# Mutations in a minibinder against a protein adenylyltransferase

The target was a protein adenylyltransferase from Gammaproteobacteria.

Target sequence: MVDKYGVGQDPYTYSNSSTLINKLGIKDSVELSELENQISTLAIAEIDFKPAPYDFSYLCLLHEKLFGDLYQWAGKIRTISISKQDTRFCQPEFIQKEANKLFKQLSKKDFFEQLGFDDFCQEMAEFYIELNMVHPFREGNGRTQRLLFEHLAIDCGYNLSFEGTSKDQWIESNIRGCLDCNYQPMTEIFTRSLSPII

Starting sequence of the 78-residue minibinder: GLTAMEVKKPFKKRMRKLQIEQTAAKEAGDKKTQERVKKEALDIYAELVEVLNNGDYTDKEISNVLRLIGYDLAEILK

Backbone model:
Amino acid sequence: MVDKYGVGQDPYTYSNSSTLINKLGIKDSVELSELENQISTLAIAEIDFKPAPYDFSYLCLLHEKLFGDLYQWAGKIRTISISKQDTRFCQPEFIQKEANKLFKQLSKKDFFEQLGFDDFCQEMAEFYIELNMVHPFREGNGRTQRLLFEHLAIDCGYNLSFEGTSKDQWIESNIRGCLDCNYQPMTEIFTRSLSPII
Amino acid sequence: GLTAMEVKKPFKKRMRKLQIEQTAAKEAGDKKTQERVKKEALDIYAELVEVLNNGDYTDKEISNVLRLIGYDLAEILK
């Protein structure tokens, strides 16, 4: 869950509430969070693998496919500043430019296709952290980004699963990368989470 | 020896080169180049099939590789 950062009313929530406005009229934030997880899990089953190239519009398409049944703004860049704890994410007016820059860098590296395993893990971790700092959507950034990275991994010949990583390890690795530019904790997560497709 | 996925890597690089060329040909309206690129992509796919069948790979390993590069081929044939 990310918080609105800056002045003014949050246009994404119901009046005097932290609950996101949604297509089902759910006003309880815990109930919405549970349903959001169920809807996005079911939506993943309907999303076909797509090979590289990947760009920012593809990330937006994935978000729309995951959350379109629940949020009117699914697949669209947020219009407000958001933060999580001490991490302030990209300002709305710069999201498109910064995301395009990252995906252009990915394209110049041929979507990591030719890297050896250790370099692949390091590049995946760094790209993950850098893209996470953009955080283009009001919510659902993590699940959308993980799905993109699962596709990127398959395209390179690997299965990606974070099942062996605790929630605390995941949060700490993101914090070290985002706040300290220390990508090694995330690189270790990718190293144990990637396995060759047989 | 090489895994089936490692064998796939140079073929995927060749497919990517064709995808770039196909995109440019479509933007230019160059139908002759578009048809040549489709034929070359099919030939690359057939070559990979032969290499995998002549290697020491299980049917499942071959099927997985061919399914994945088949997505690249499908993009070119669109």

All structures and outcomes here were computed, with each effect judged from interface scores rather than measured in an experiment.

1. Arg16→Gln, in the binder's first helix, was inferior by the score to the starting design, which served as the baseline. Arg16 had formed a salt bridge with the target's Asp110 and rested against its Phe111. Glutamine is shorter and uncharged, so it probably could not replace those interactions, and the variant could not be placed on the target with confidence.

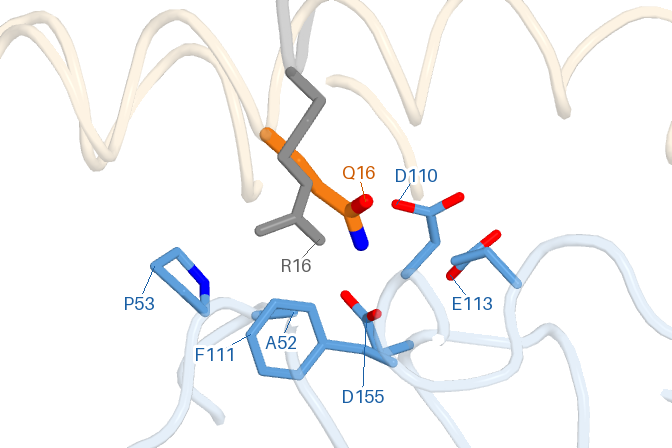
Arg16→Gln near target residues Asp110, Phe111, Glu113 and Asp155, with the old side chain in gray, the new one in orange and the target's residues in blue. Here and below, any dashes link polar atoms that lie close in one sampled model; the description keeps to bonds found in a majority of the models.

2. In the binder's third helix, Leu68→His gave a variant that scored as inferior to the baseline. The leucine had only grazed the target's Ile154 and Ile197, yet with histidine the predicted binding mode became uncertain. A polar ring may be a poor neighbor for two aliphatic side chains, even at the edge of contact.

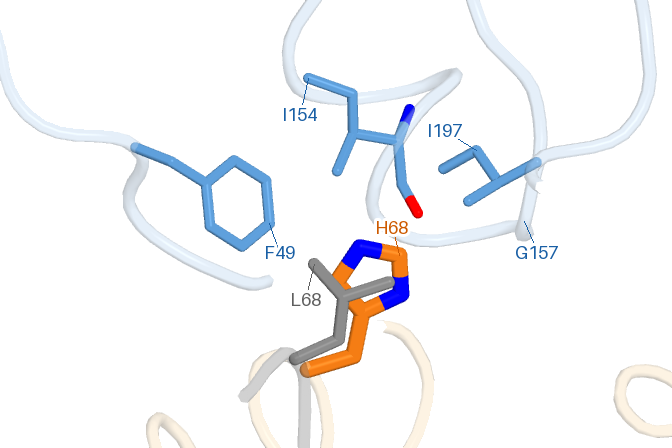
Leu68→His, overlaid on the baseline pose, with target residues Ile154 and Ile197.

3. Tyr71→Arg, also in helix 3, was inferior by the score. The tyrosine had lain against Phe49 and Pro51 in a target loop, whose rings make natural partners for an aromatic side chain. Arginine offered a flexible, charged group that presumably suited this nonpolar patch less well, and no reliable arrangement of the complex emerged.

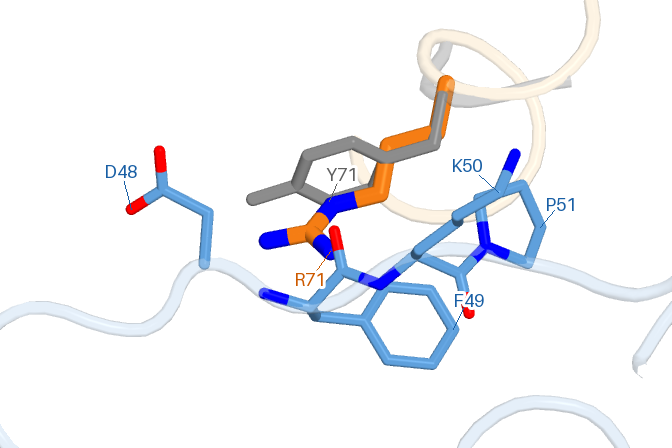
Tyr71→Arg, overlaid on the baseline pose, beside the target's Phe49, Lys50 and Pro51.

4. Leu68→Phe and Glu75→Leu, made together in helix 3, proved inferior to the baseline. The binder's Glu75 had made a salt bridge to the target's Lys50 and touched its Pro51. Leucine could not supply that charge, and the larger ring at position 68 may have fitted poorly beside the target's Ile154 and Ile197. The variant's placement was uncertain, and the loss could not be assigned to either mutation alone.

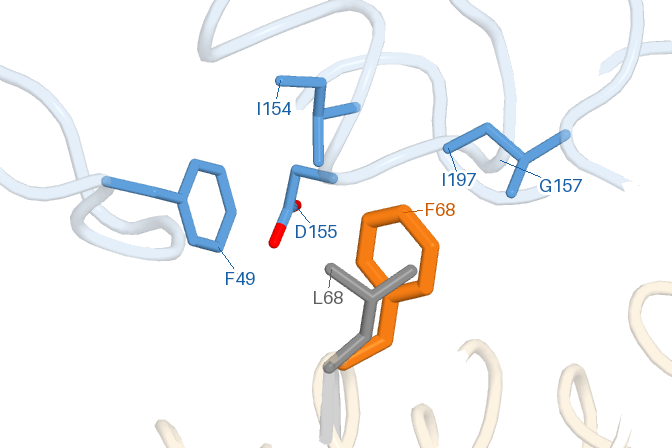
Leu68→Phe, overlaid on the baseline pose, with the target's Phe49, Ile154 and Ile197.

5. With Arg16→Asp the score was inferior, and the prediction settled on no dependable complex. The mutation removed the long side chain that had reached the target's Phe111 and put a negative charge near its Asp110 and Asp155. Repulsion was plausible, although the glutamine variant suggested that losing the arginine was costly in itself.

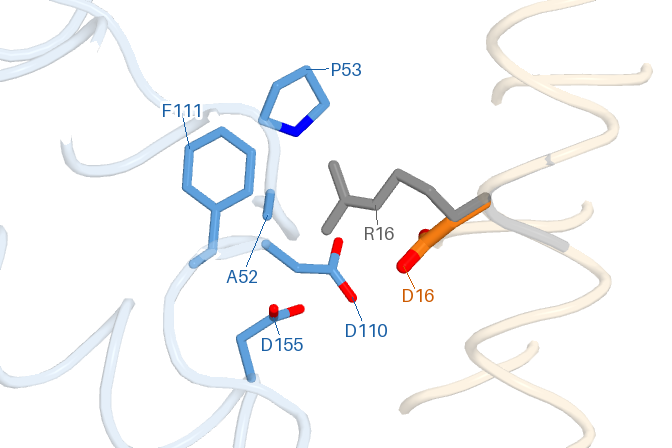
Arg16→Asp, overlaid on the baseline pose, near target residues Asp110, Phe111 and Asp155.

6. The Tyr71→Lys variant came out inferior by the score. Where tyrosine had covered the target's Phe49 and Pro51, no trustworthy contacts could be assigned to lysine. Together with the arginine result, this suggested that a long cationic chain was a poor substitute for a flat ring here.

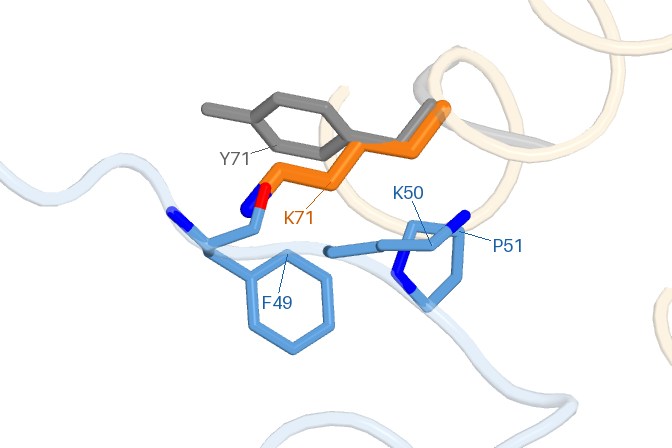
Tyr71→Lys, overlaid on the baseline pose, with target residues Phe49, Lys50 and Pro51.

7. Combining Arg16→Tyr with Tyr71→Phe gave an inferior score and left the binder's position in doubt. Phenylalanine kept the ring that had met the target's Phe49 and Pro51, whereas tyrosine at position 16 gave up the charge that had paired with the target's Asp110. The missing arginine was therefore the likelier cause, but neither mutation was tested separately.

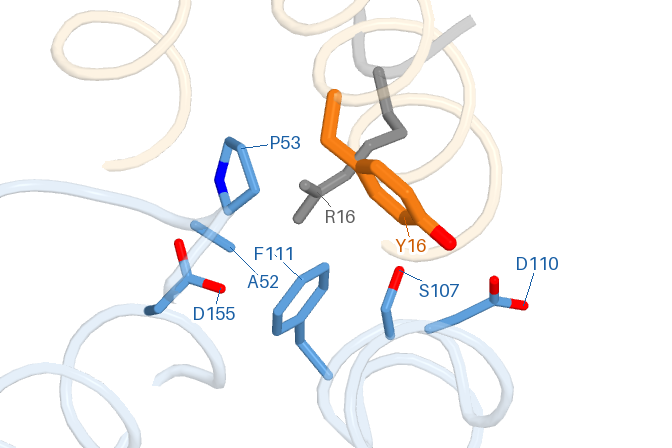
Arg16→Tyr with the target's Ala52, Pro53, Asp110 and Phe111.

8. Lys8→Phe in helix 1 and Leu68→Met in helix 3 together were far superior by the score. Lys8 had only brushed the target's Glu113 and Asp155, whereas Phe8 sat against its Cys156, Gly157 and Ile198. Met68 made fuller contact with the target's Ile154 and Ile197 than leucine had. Elsewhere, the binder's Met5 moved from the target's Ile197 to its Tyr158, and the binder's Lys9 gained hydrogen bonds from its own backbone to target Gln114 and to the backbone of target Leu115. The salt bridge from binder Arg16 to target Asp110 was lost. Added nonpolar contact probably drove the gain, though this variant alone could not say which mutation was responsible. Both were carried into the new baseline.

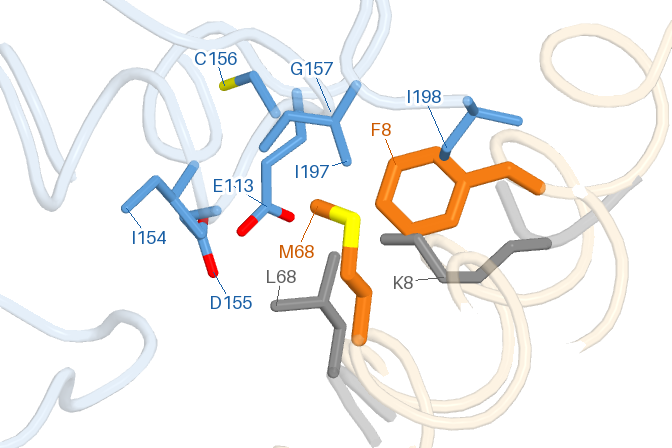
Lys8→Phe and Leu68→Met with target residues Ile154, Cys156, Gly157, Ile197 and Ile198.

9. Met5→Arg, early in helix 1, left the score about level. Methionine had rested on the target's Gly157 and Tyr158. Arginine stayed against Tyr158 and hydrogen-bonded both to it and to the backbone of the target's Cys156 and Gly157. The binder's Lys9 and Arg16 also gained packing with the target's Gln114 and Phe111, respectively. The cost of stripping water from a charged group may have offset these additions, and Met5 was kept.

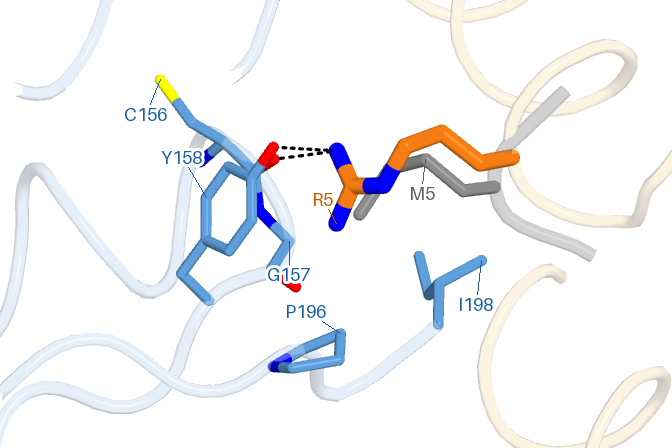
Met5→Arg beside the target's Cys156, Gly157 and Tyr158.

10. At the same position, Met5→Leu was inferior to the baseline. Leucine met the target's Ile198 instead of its Gly157 and Tyr158. Methionine and arginine had both reached Tyr158 and scored alike, so length and flexibility seemed to matter more here than hydrophobicity alone.

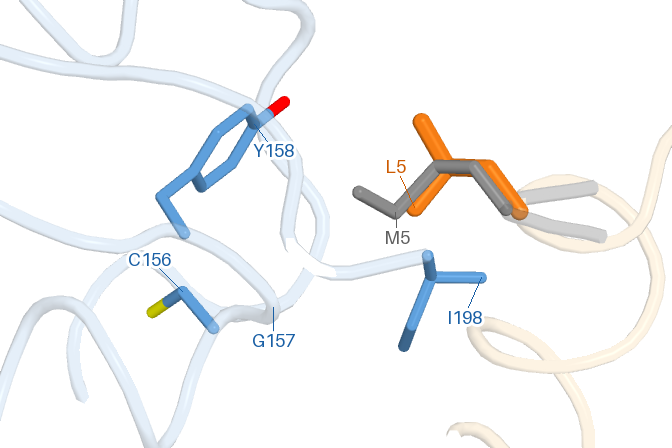
Met5→Leu with target residues Gly157, Tyr158 and Ile198.

11. Met68→Leu, which restored the original residue, was superior by the score and became the baseline. Methionine had contacted the target's Ile154 and Ile197, while leucine now lay against its Ile197 and Ile198. The branched, less flexible side chain may have fitted these terminal isoleucines better. Since the design now differed from the start only by Lys8→Phe, the large gain in variant 8 could be credited to the phenylalanine.

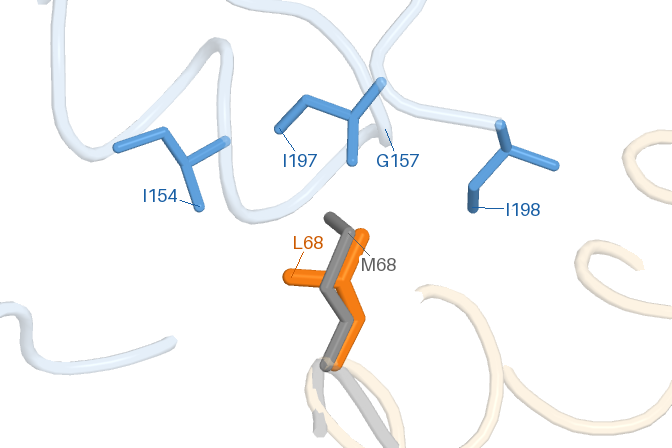
Met68→Leu with the target's Ile154, Ile197 and Ile198.

12. Trimming that side chain with Leu68→Ala produced an inferior score. Alanine lost the contact with the target's Ile197 and scarcely reached its Ile198. The binder's Ala4 picked up a contact with that same Ile198, but this apparently did not make up for the nonpolar surface that leucine had covered.

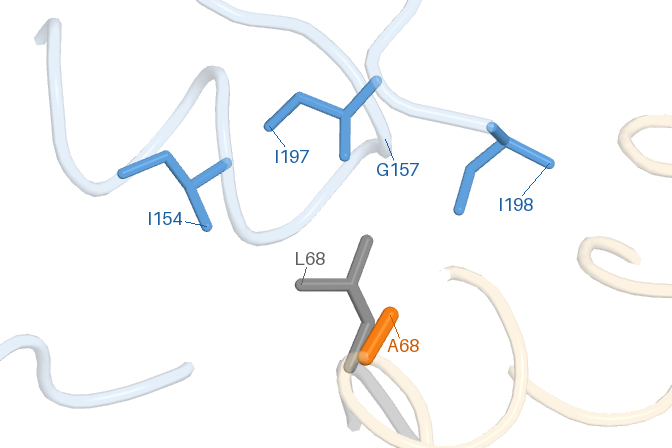
Leu68→Ala near target residues Ile154, Ile197 and Ile198.

13. Gly1→Ser, in the loop at the binder's amino terminus, scored on a par with the baseline. Neither residue made a lasting contact with the target, which was consistent with the neutral result. Glycine was retained.

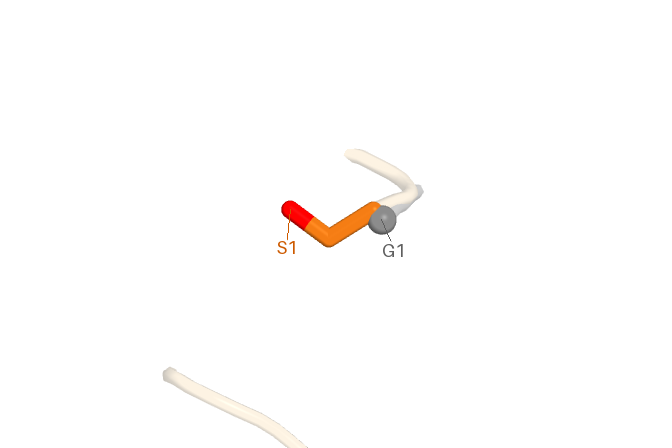
Gly1→Ser, with no target residue near enough to be drawn.

14. Lys12→Ser, in helix 1, was far inferior by the score. In the baseline, Lys12 had lain against the target's Glu113 and Asp155, formed salt bridges with both and hydrogen-bonded to the Asp155 backbone. Serine has neither the reach nor the charge for that network, which probably explained why the variant had no well-defined position on the target.

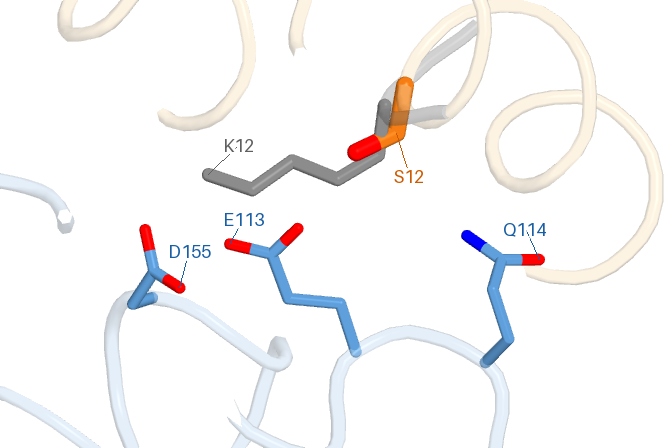
Lys12→Ser, overlaid on the baseline pose, with the target's Glu113, Gln114 and Asp155.

15. One residue along, Lys13→Arg made essentially no difference to the score. Both side chains leaned on the target's Gln114, and arginine added a hydrogen bond to it. Such a bond may gain little when water can satisfy the same groups, and the baseline kept Lys13.

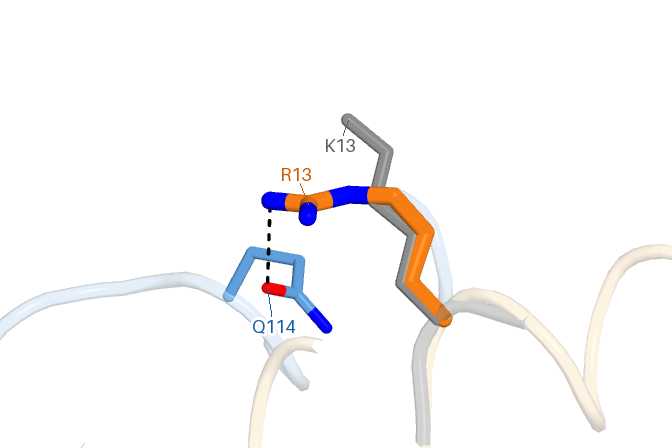
Lys13→Arg beside the target's Gln114.

16. The Lys12→Arg variant scored as far inferior to the baseline. Arginine preserved the salt bridges to the target's Glu113 and Asp155 and the backbone hydrogen bond, but of the two it packed closely only with Glu113. Contacts also disappeared elsewhere, between binder Phe8 and target Gly157, binder Gln19 and target Pro53, and binder Leu68 and target Ile197, while binder Ala4 gained one with target Ile198. The bulkier guanidinium group may have shifted how the binder sat, although the contacts only partly explained so large a drop.

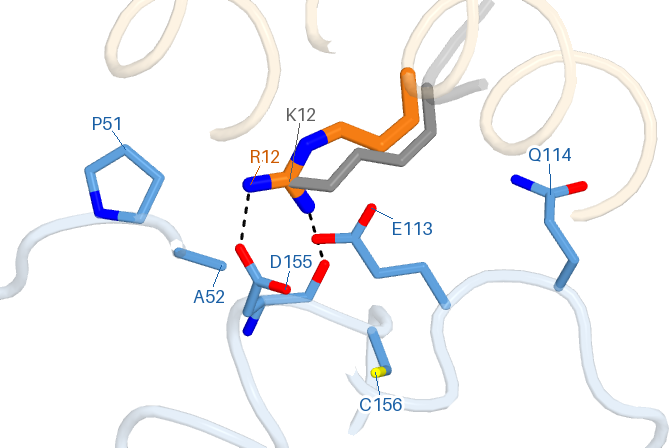
Lys12→Arg with target residues Glu113, Gln114, Asp155 and Cys156.

The best design overall was variant 11, which carried Lys8→Phe as its only net mutation. It was far superior to the starting design by the score, and its interface was predicted with confidence.

Final sequence: GLTAMEVFKPFKKRMRKLQIEQTAAKEAGDKKTQERVKKEALDIYAELVEVLNNGDYTDKEISNVLRLIGYDLAEILK

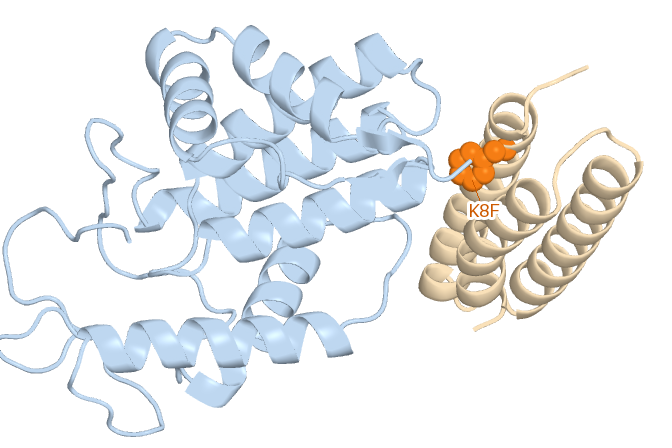
The whole final complex, with the target in pale blue, the binder in pale orange and the side chain introduced by Lys8→Phe as orange spheres.

On the binder's first helix, the predictions favored a hydrophobic anchor alongside closely fitted positive charges. Phenylalanine at position 8 covered the target's Cys156, Gly157 and Ile198 and was much preferred to lysine. Position 12 called for lysine to bridge the target's Glu113 and Asp155, with even arginine a poor substitute. Arginine was favored at position 16, where in the final model it paired with the same two acidic residues, contacted the target's Ala52 and Phe111, and hydrogen-bonded to the Ala52 backbone. Position 5 accepted a long, flexible side chain, methionine or arginine, that reached the target's Tyr158.

On the third helix, the predictions favored leucine at position 68 against the target's Ile197 and Ile198, and tyrosine at position 71 against its Phe49 and Pro51. Binder positions 1 and 13 tolerated the conservative mutations tried, without benefit. The changes to avoid, for the sake of predicted binding, were replacing Lys12, removing or reversing the charge at 16, putting leucine at 5, placing a long cationic chain at 71, and making position 68 smaller, more polar or more flexible.